A binder at this site had to satisfy two kinds of chemistry at once. The target, the ribosomal protein S18 acetylase RimI from Bacillales, presented a loop of hydrophobic and aromatic residues beside charged side chains and polar backbone, which are costly to bury without hydrogen-bond partners. All structures and binding effects described here were computed predictions, not experimental findings.

Target sequence: MKFLTTNVWDETLWLNIKDIYYEAFPDHGAKPEKIIRNMFEKGLCTFHIGIEENKPVAMALTGSTKESQYLIIDYLAVKKANQRQGIGNELSLYIKNWAVNQQSFQSILLEVEAEKASENLNRIHFWESCGFILLNDYIHHYIWVPEPYLAMVLPLHQTSPPSSGKEAFNHITNFHRQSFKIVNSNN

Starting nanobody: EVQLVESGGGLVQPGGSLRLSCAASGFTFSSYWMSWVRQAPGKGLEWIGRISSGGSTKYNPSLESLVTISRDNSKNTLYLQMNSLRAEDTATYYCARPNTEDYHKHEDEAYWGQGTTVTVSS

Residues were numbered sequentially along each chain, not by an antibody scheme, and every swap was in the binder. At the start, binder framework residues Val37, Leu45, Trp47 and Trp112 lay against the target loop spanning Ile143, Trp144, Val145 and Pro146. In CDR3, Lys105 and Asp108 formed salt bridges with target Glu111 and Arg177, respectively.

## Variant 1: position 107

For the p.Glu107Gln variant, the predicted strength of binding grew greatly. In CDR3, Glu107 had hydrogen-bonded to target His140 and rested on Tyr142; Gln107 instead made a backbone hydrogen bond to target Trp144 and lay against Phe180. The pose shifted: binder Tyr103 and His104 gained hydrogen bonds to the target backbone, while Lys105 lost its salt bridge. The benefit may therefore have come from the rearrangement more than from the amide itself. The swap was carried forward.

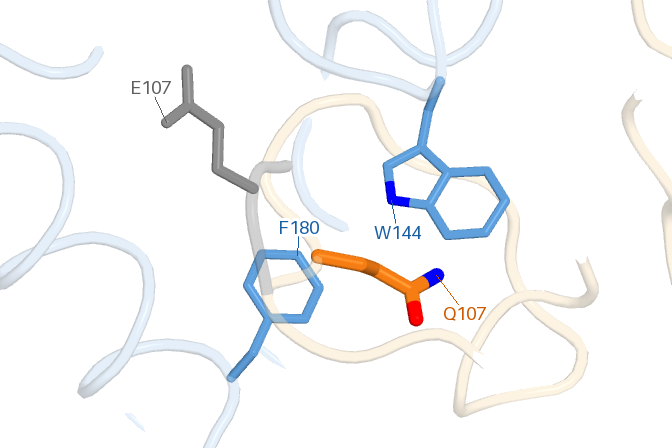
The p.Glu107Gln swap near target Trp144 and Phe180, with the old binder laid onto the new pose (old side chain gray, new orange, target residues blue). The close-ups each come from a single predicted structure, whose polar contacts are dashed; the text counts only contacts that most of the models share.

## Variant 2: positions 33 and 50

Once p.Trp33Gln and p.Arg50Asn were in the sequence, predicted affinity was far lower than for the best design so far. Trp33 in CDR1 had leaned on target His28, and Arg50 in CDR2 had grazed target Asp27 and His28. No reliable pose emerged, and the effects of losing the ring and the charge could not be separated.

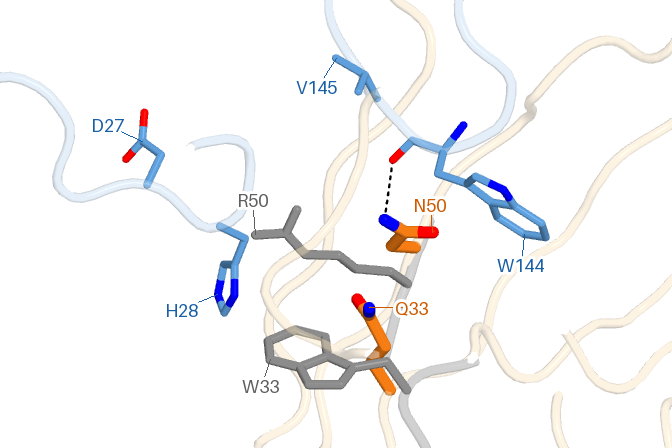
The p.Trp33Gln and p.Arg50Asn swaps with target Asp27, His28, Trp144 and Val145.

## Variant 3: positions 33 and 105

The binder with p.Trp33Tyr and p.Lys105Pro was a much weaker predicted hit than the best design so far. Tyr33 only brushed target His28. Lys105 had touched target Val145 and hydrogen-bonded to Tyr149, whereas Pro105 met His28 and Val145. Binder His106 lost its hydrogen bond to target Lys31, although Glu109 gained a salt bridge to target Arg177.

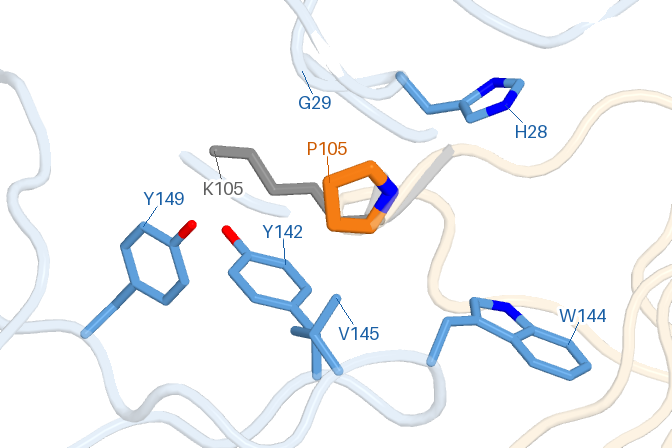
The p.Lys105Pro swap with target His28, Val145 and Tyr149.

## Variant 4: position 33

By the calculations, p.Trp33Tyr alone appeared neutral for binding. Tyrosine rested on target His28 as tryptophan had, suggesting that a smaller aromatic ring sufficed. This pointed to proline as the likely problem in the preceding pair, perhaps because it restricted the CDR3 backbone. Trp33 was retained.

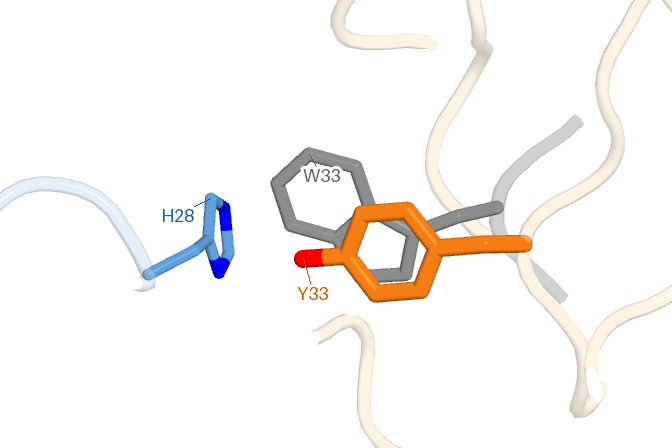
The p.Trp33Tyr swap beside target His28.

## Variant 5: positions 103 and 108

In models of the complex, the variant with p.Tyr103Met and p.Asp108Gly bound less favorably than the best design so far. Tyr103 had lain against target Trp144 and hydrogen-bonded to its backbone; methionine touched target His28 instead. Glycine gave up the salt bridge to target Arg177. Either loss could have contributed.

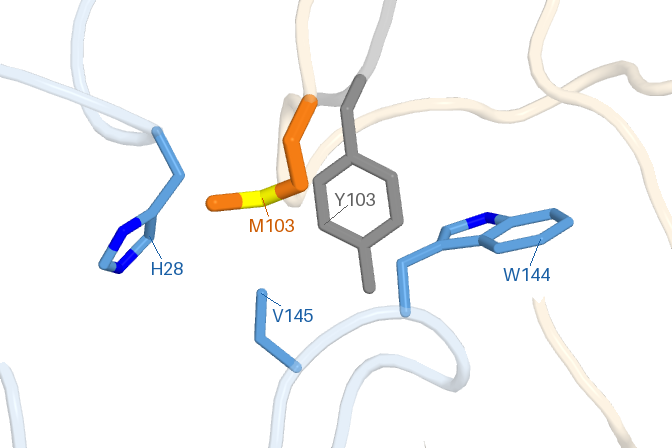
The p.Tyr103Met swap with target His28, Trp144 and Val145.

## Variant 6: positions 33 and 109

With p.Trp33Ser and p.Glu109Asp, the computed strength of binding shrank sharply. Serine removed the ring that had met target His28, while aspartate shortened a CDR3 side chain that had only skimmed target Trp144. The binder could not be placed with confidence, leaving the cause unresolved.

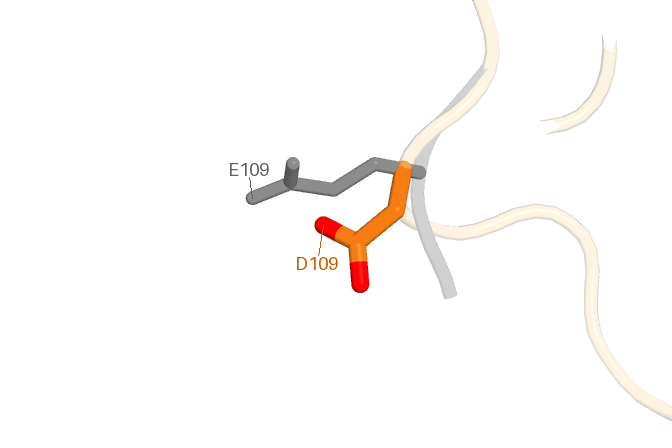
The p.Glu109Asp swap, with the variant laid onto the earlier pose and no target residue close enough to draw.

## Variant 7: position 104

Once p.His104Tyr was in place, expected affinity was lower. Tyrosine preserved histidine's contacts with target Ala30, Lys31 and Phe180 and its hydrogen bond to Tyr75, but lost the bonds to the backbone of target Gly29 and Lys31. Neighboring CDR3 contacts also changed. A phenol apparently could not replace the imidazole, whose ring nitrogens can both donate and accept hydrogen bonds.

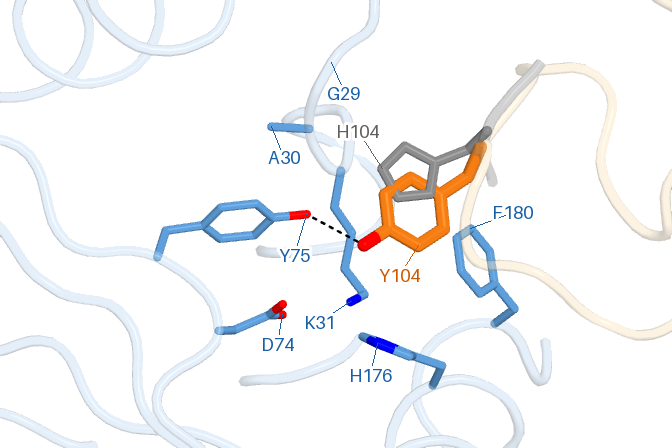
The p.His104Tyr swap with target Gly29, Ala30, Lys31, Tyr75 and Phe180.

## Variant 8: position 103

The binder with p.Tyr103Ile was a weaker predicted hit than the best design so far. Isoleucine still touched target Trp144 but made no hydrogen bond to its backbone, and binder Asp102 lost contact with target Pro32. Either the missing hydroxyl or the missing flat ring might have explained the decline.

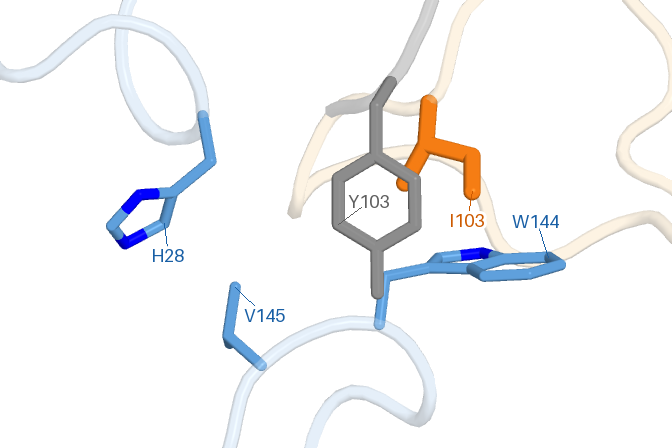
The p.Tyr103Ile swap with target His28, Trp144 and Val145.

## Variant 9: positions 104 and 110

As modelled, p.His104Trp with p.Ala110Leu appeared to compromise binding. Trp104 kept hydrogen bonds to target Gly29 and Tyr75 and reached His176, but lost the bond to the Lys31 backbone. Leu110, late in CDR3, touched target Ile143 as well as alanine's partner, Trp144. Binder His106 lost its bonds to target Lys31 and Glu111, suggesting that added bulk disturbed the polar fit.

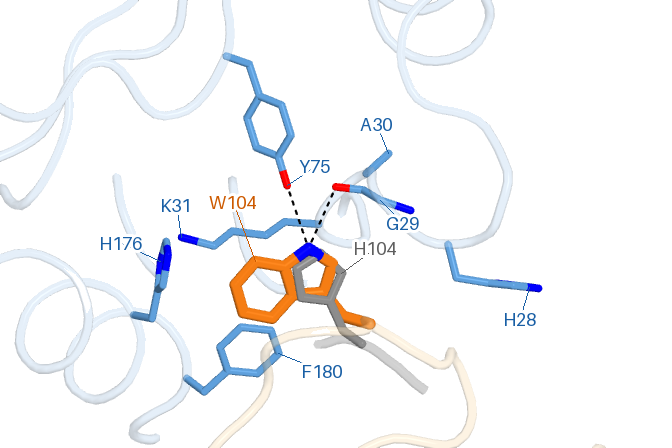
The p.His104Trp swap with target Gly29, Lys31, Tyr75, His176 and Phe180.

## Variant 10: positions 103 and 106

In the computed complex, the variant with p.Tyr103Trp and p.His106Ser bound far less favorably than the best design so far. Tyr103 had engaged target Trp144, and His106 had hydrogen-bonded to target Lys31, Glu111 and His176. Serine was probably too short to span those partners, but without a dependable pose neither swap could be singled out.

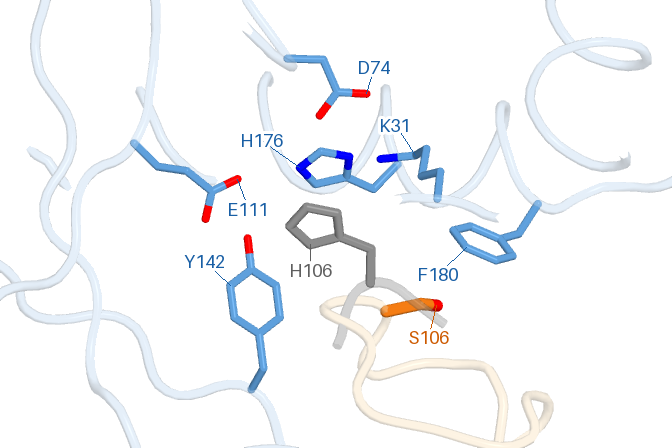
The p.His106Ser swap, with the variant laid onto the earlier pose, near target Lys31, Glu111 and His176.

## Variant 11: positions 104 and 107

For the variant with p.His104Ser and p.Gln107Phe, predicted binding strength fell steeply. Ser104 kept only the contact with target Phe180, losing histidine's hydrogen bonds, and binder His106 lost its bond to target Glu111. Phe107 preserved glutamine's interactions and added packing against target Trp144. The contacts made serine the likelier cause, though it was not tested alone.

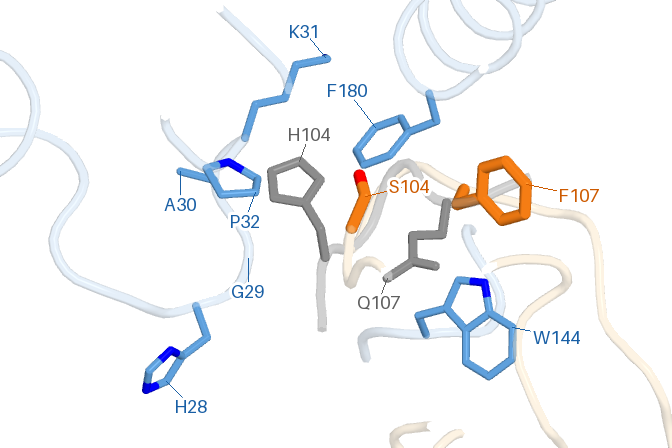
The p.His104Ser and p.Gln107Phe swaps with target Gly29, Lys31, Trp144 and Phe180.

## Variant 12: position 106

Once p.His106Asn was in the sequence, modelled affinity was much lower, and no trustworthy pose remained. Besides its hydrogen bonds, His106 had nestled against target Tyr142 and His176. Asparagine also donates and accepts hydrogen bonds, so this single swap suggested that histidine's reach and ring shape mattered along with its polarity.

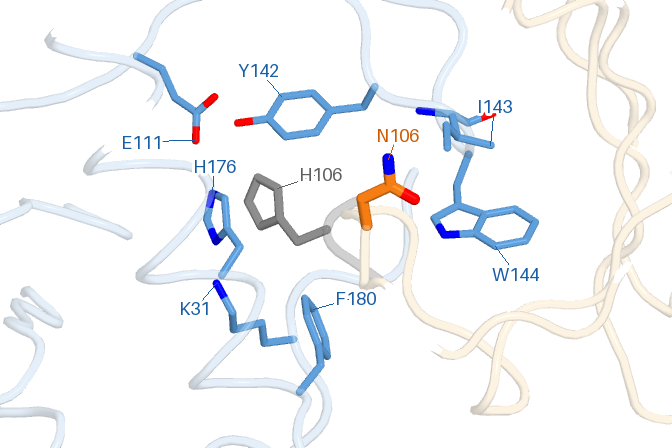
The p.His106Asn swap with target Lys31, Glu111, Tyr142 and His176.

## Variant 13: positions 98 and 103

The binder with p.Pro98Phe and p.Tyr103Phe was a stronger predicted hit than the best design so far. Pro98, early in CDR3, had lacked a persistent contact, whereas Phe98 reached target Trp144. Phe103 gave up tyrosine's hydrogen bond but touched target His28 and Val145 as well as Trp144. Fuller aromatic coverage of the loop plausibly outweighed that bond and the lost contact between binder Trp47 and target Ile143. Both swaps were carried forward, their separate contributions unknown.

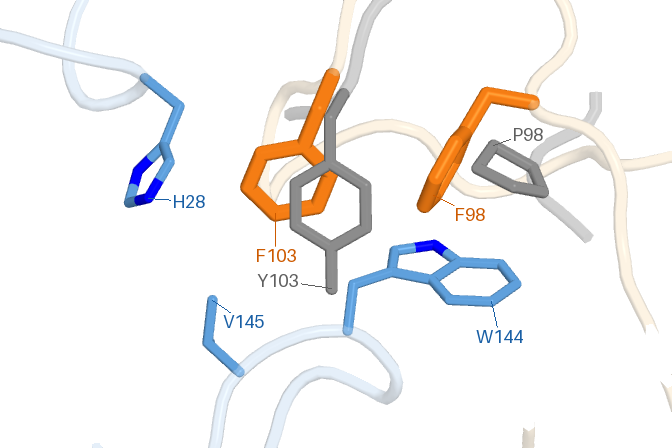
The p.Pro98Phe and p.Tyr103Phe swaps with target His28, Trp144 and Val145.

## Variant 14: positions 104 and 106

By prediction, p.His104Trp with p.His106Tyr appeared to compromise binding severely. Trp104 spread along the target from His28 to Pro32, and Tyr106 lay against target Glu111, Tyr142 and His176, but neither retained the histidines' hydrogen bonds. The larger rings seemed to cover polar groups without satisfying them.

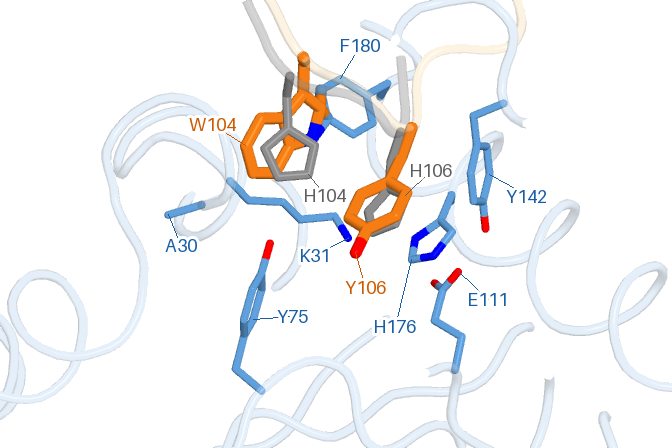
The p.His104Trp and p.His106Tyr swaps with target Lys31, Tyr75, Glu111, Tyr142 and His176.

## Variant 15: positions 99 and 107

In models of the complex, the variant with p.Asn99Gly and p.Gln107Asp bound more favorably than the best design so far. CDR3 position 99 had no lasting target contact before or after, and Asp107 kept glutamine's backbone bond to target Trp144 and its contact with Phe180. The contacts thus did not explain the gain. Both swaps were carried forward.

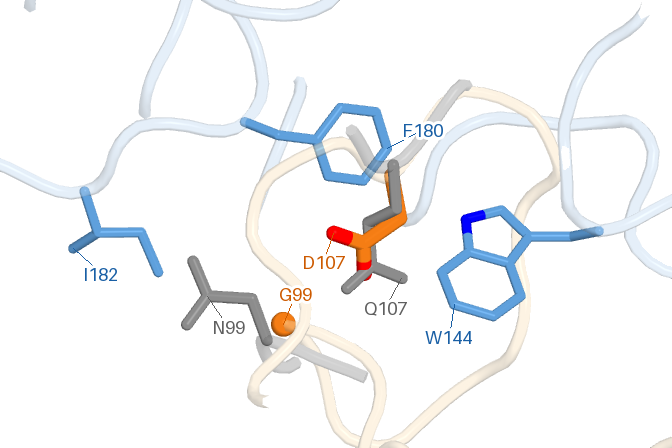
The p.Asn99Gly and p.Gln107Asp swaps with target Trp144, Phe180 and Ile182.

## Variant 16: position 103

For the p.Phe103Met variant, the expected strength of binding shrank greatly. Methionine still touched target His28 and Trp144 but no longer reached Val145. Together with the isoleucine result, this suggested that a flat, rigid ring suited the position better than an aliphatic side chain.

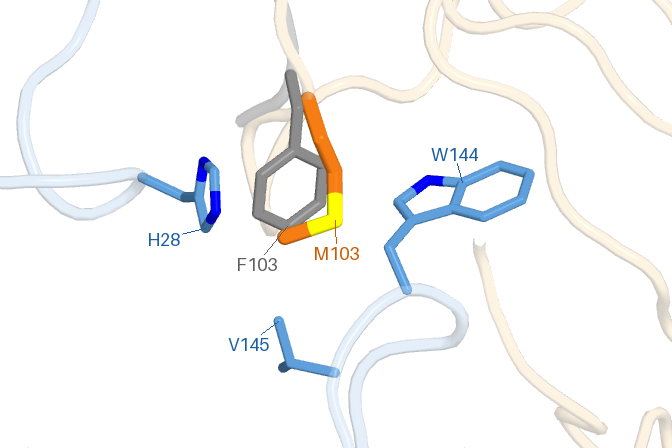
The p.Phe103Met swap with target His28, Trp144 and Val145.

## Variant 17: positions 108 and 110

Once p.Asp108Asn and p.Ala110Leu were introduced, predicted affinity was far lower. Asn108 stayed against target Arg177 but, being uncharged, lost the salt bridge. Leu110 touched target Trp144 as alanine had. The lost charge was a plausible cause, although crowding by leucine could not be excluded.

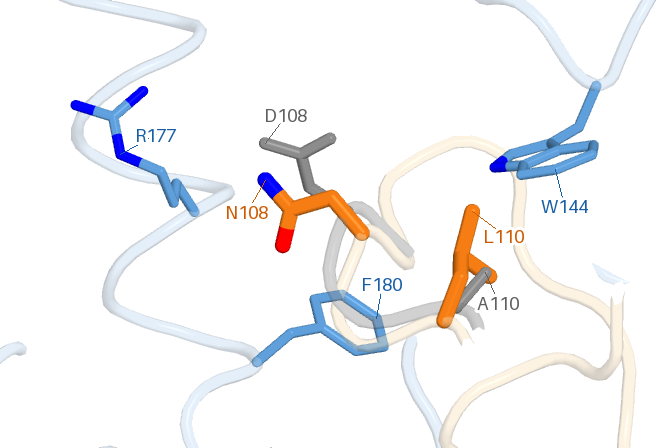
The p.Asp108Asn and p.Ala110Leu swaps with target Trp144, Arg177 and Phe180.

## Variant 18: positions 105 and 107

The binder with p.Lys105Thr and p.Asp107Phe was a much weaker predicted hit than the best design so far. Lys105 had stretched along target Val145 and Tyr149, and Asp107 had engaged target Trp144 and Phe180. A branched residue and a bulky ring flanking binder His106 might have distorted CDR3, but the pose was too uncertain to tell.

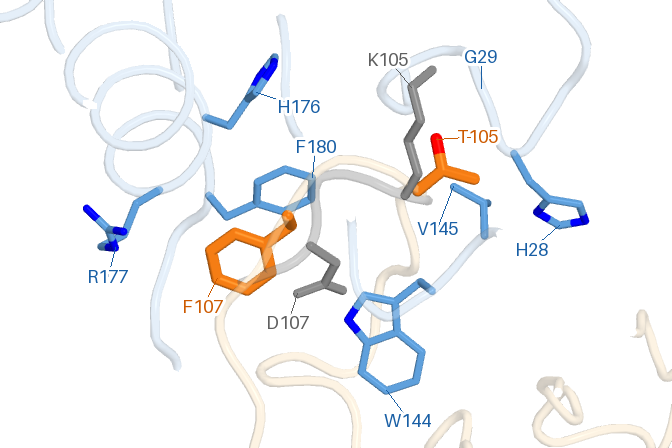
The p.Lys105Thr and p.Asp107Phe swaps with target Trp144, Val145 and Phe180.

## The resulting design

The best design overall was variant 15, which differed from the start by p.Pro98Phe, p.Asn99Gly, p.Tyr103Phe and p.Glu107Asp. It was predicted to bind far better than the starting nanobody, with a confidently modelled interface.

Final sequence: EVQLVESGGGLVQPGGSLRLSCAASGFTFSSYWMSWVRQAPGKGLEWIGRISSGGSTKYNPSLESLVTISRDNSKNTLYLQMNSLRAEDTATYYCARFGTEDFHKHDDEAYWGQGTTVTVSS

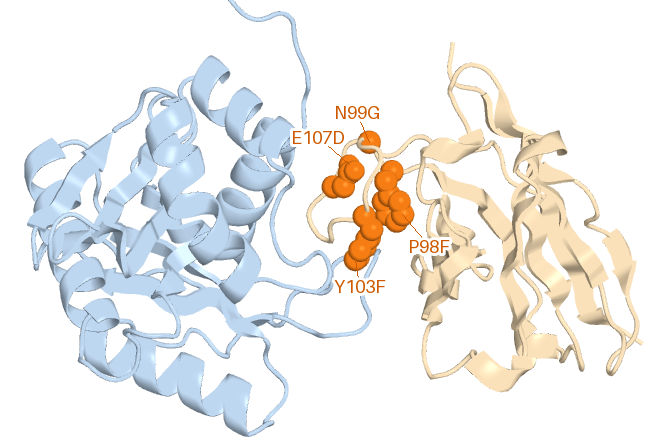
The whole final complex, with the target pale blue, the binder pale orange and side chains that differ from the start as orange spheres.

## What the predictions favored

The predictions favored a hydrophobic cradle around target Trp144 and its loop. The binder's framework residues Val37, Leu45, Trp47 and Trp112, which were never varied, supplied much of it, joined by Phe98, Phe103 and Ala110. Binder position 103 did best with a six-membered aromatic ring, and position 33 accepted tryptophan or tyrosine against target His28.

For the polar part of the site, the models favored histidine at binder positions 104 and 106. The first bonded to target Tyr75 and the backbone of Gly29 and Lys31, the second to target Lys31, Glu111 and His176. The preferred binder also kept Lys105 along target Val145 and Tyr149, and acidic Asp108 opposite target Arg177. Position 107 bonded through its backbone and did well with glutamine or, alongside Gly99, aspartate, so charge alone did not explain glutamate's poorer showing.

The predictions argued against replacing either histidine, even with rings that covered more surface, and against aliphatic residues at binder position 103. Paired swaps also cautioned, less directly, against proline at 105, phenylalanine at 107, leucine at 110, and removing the ring at 33 or the charge at 108.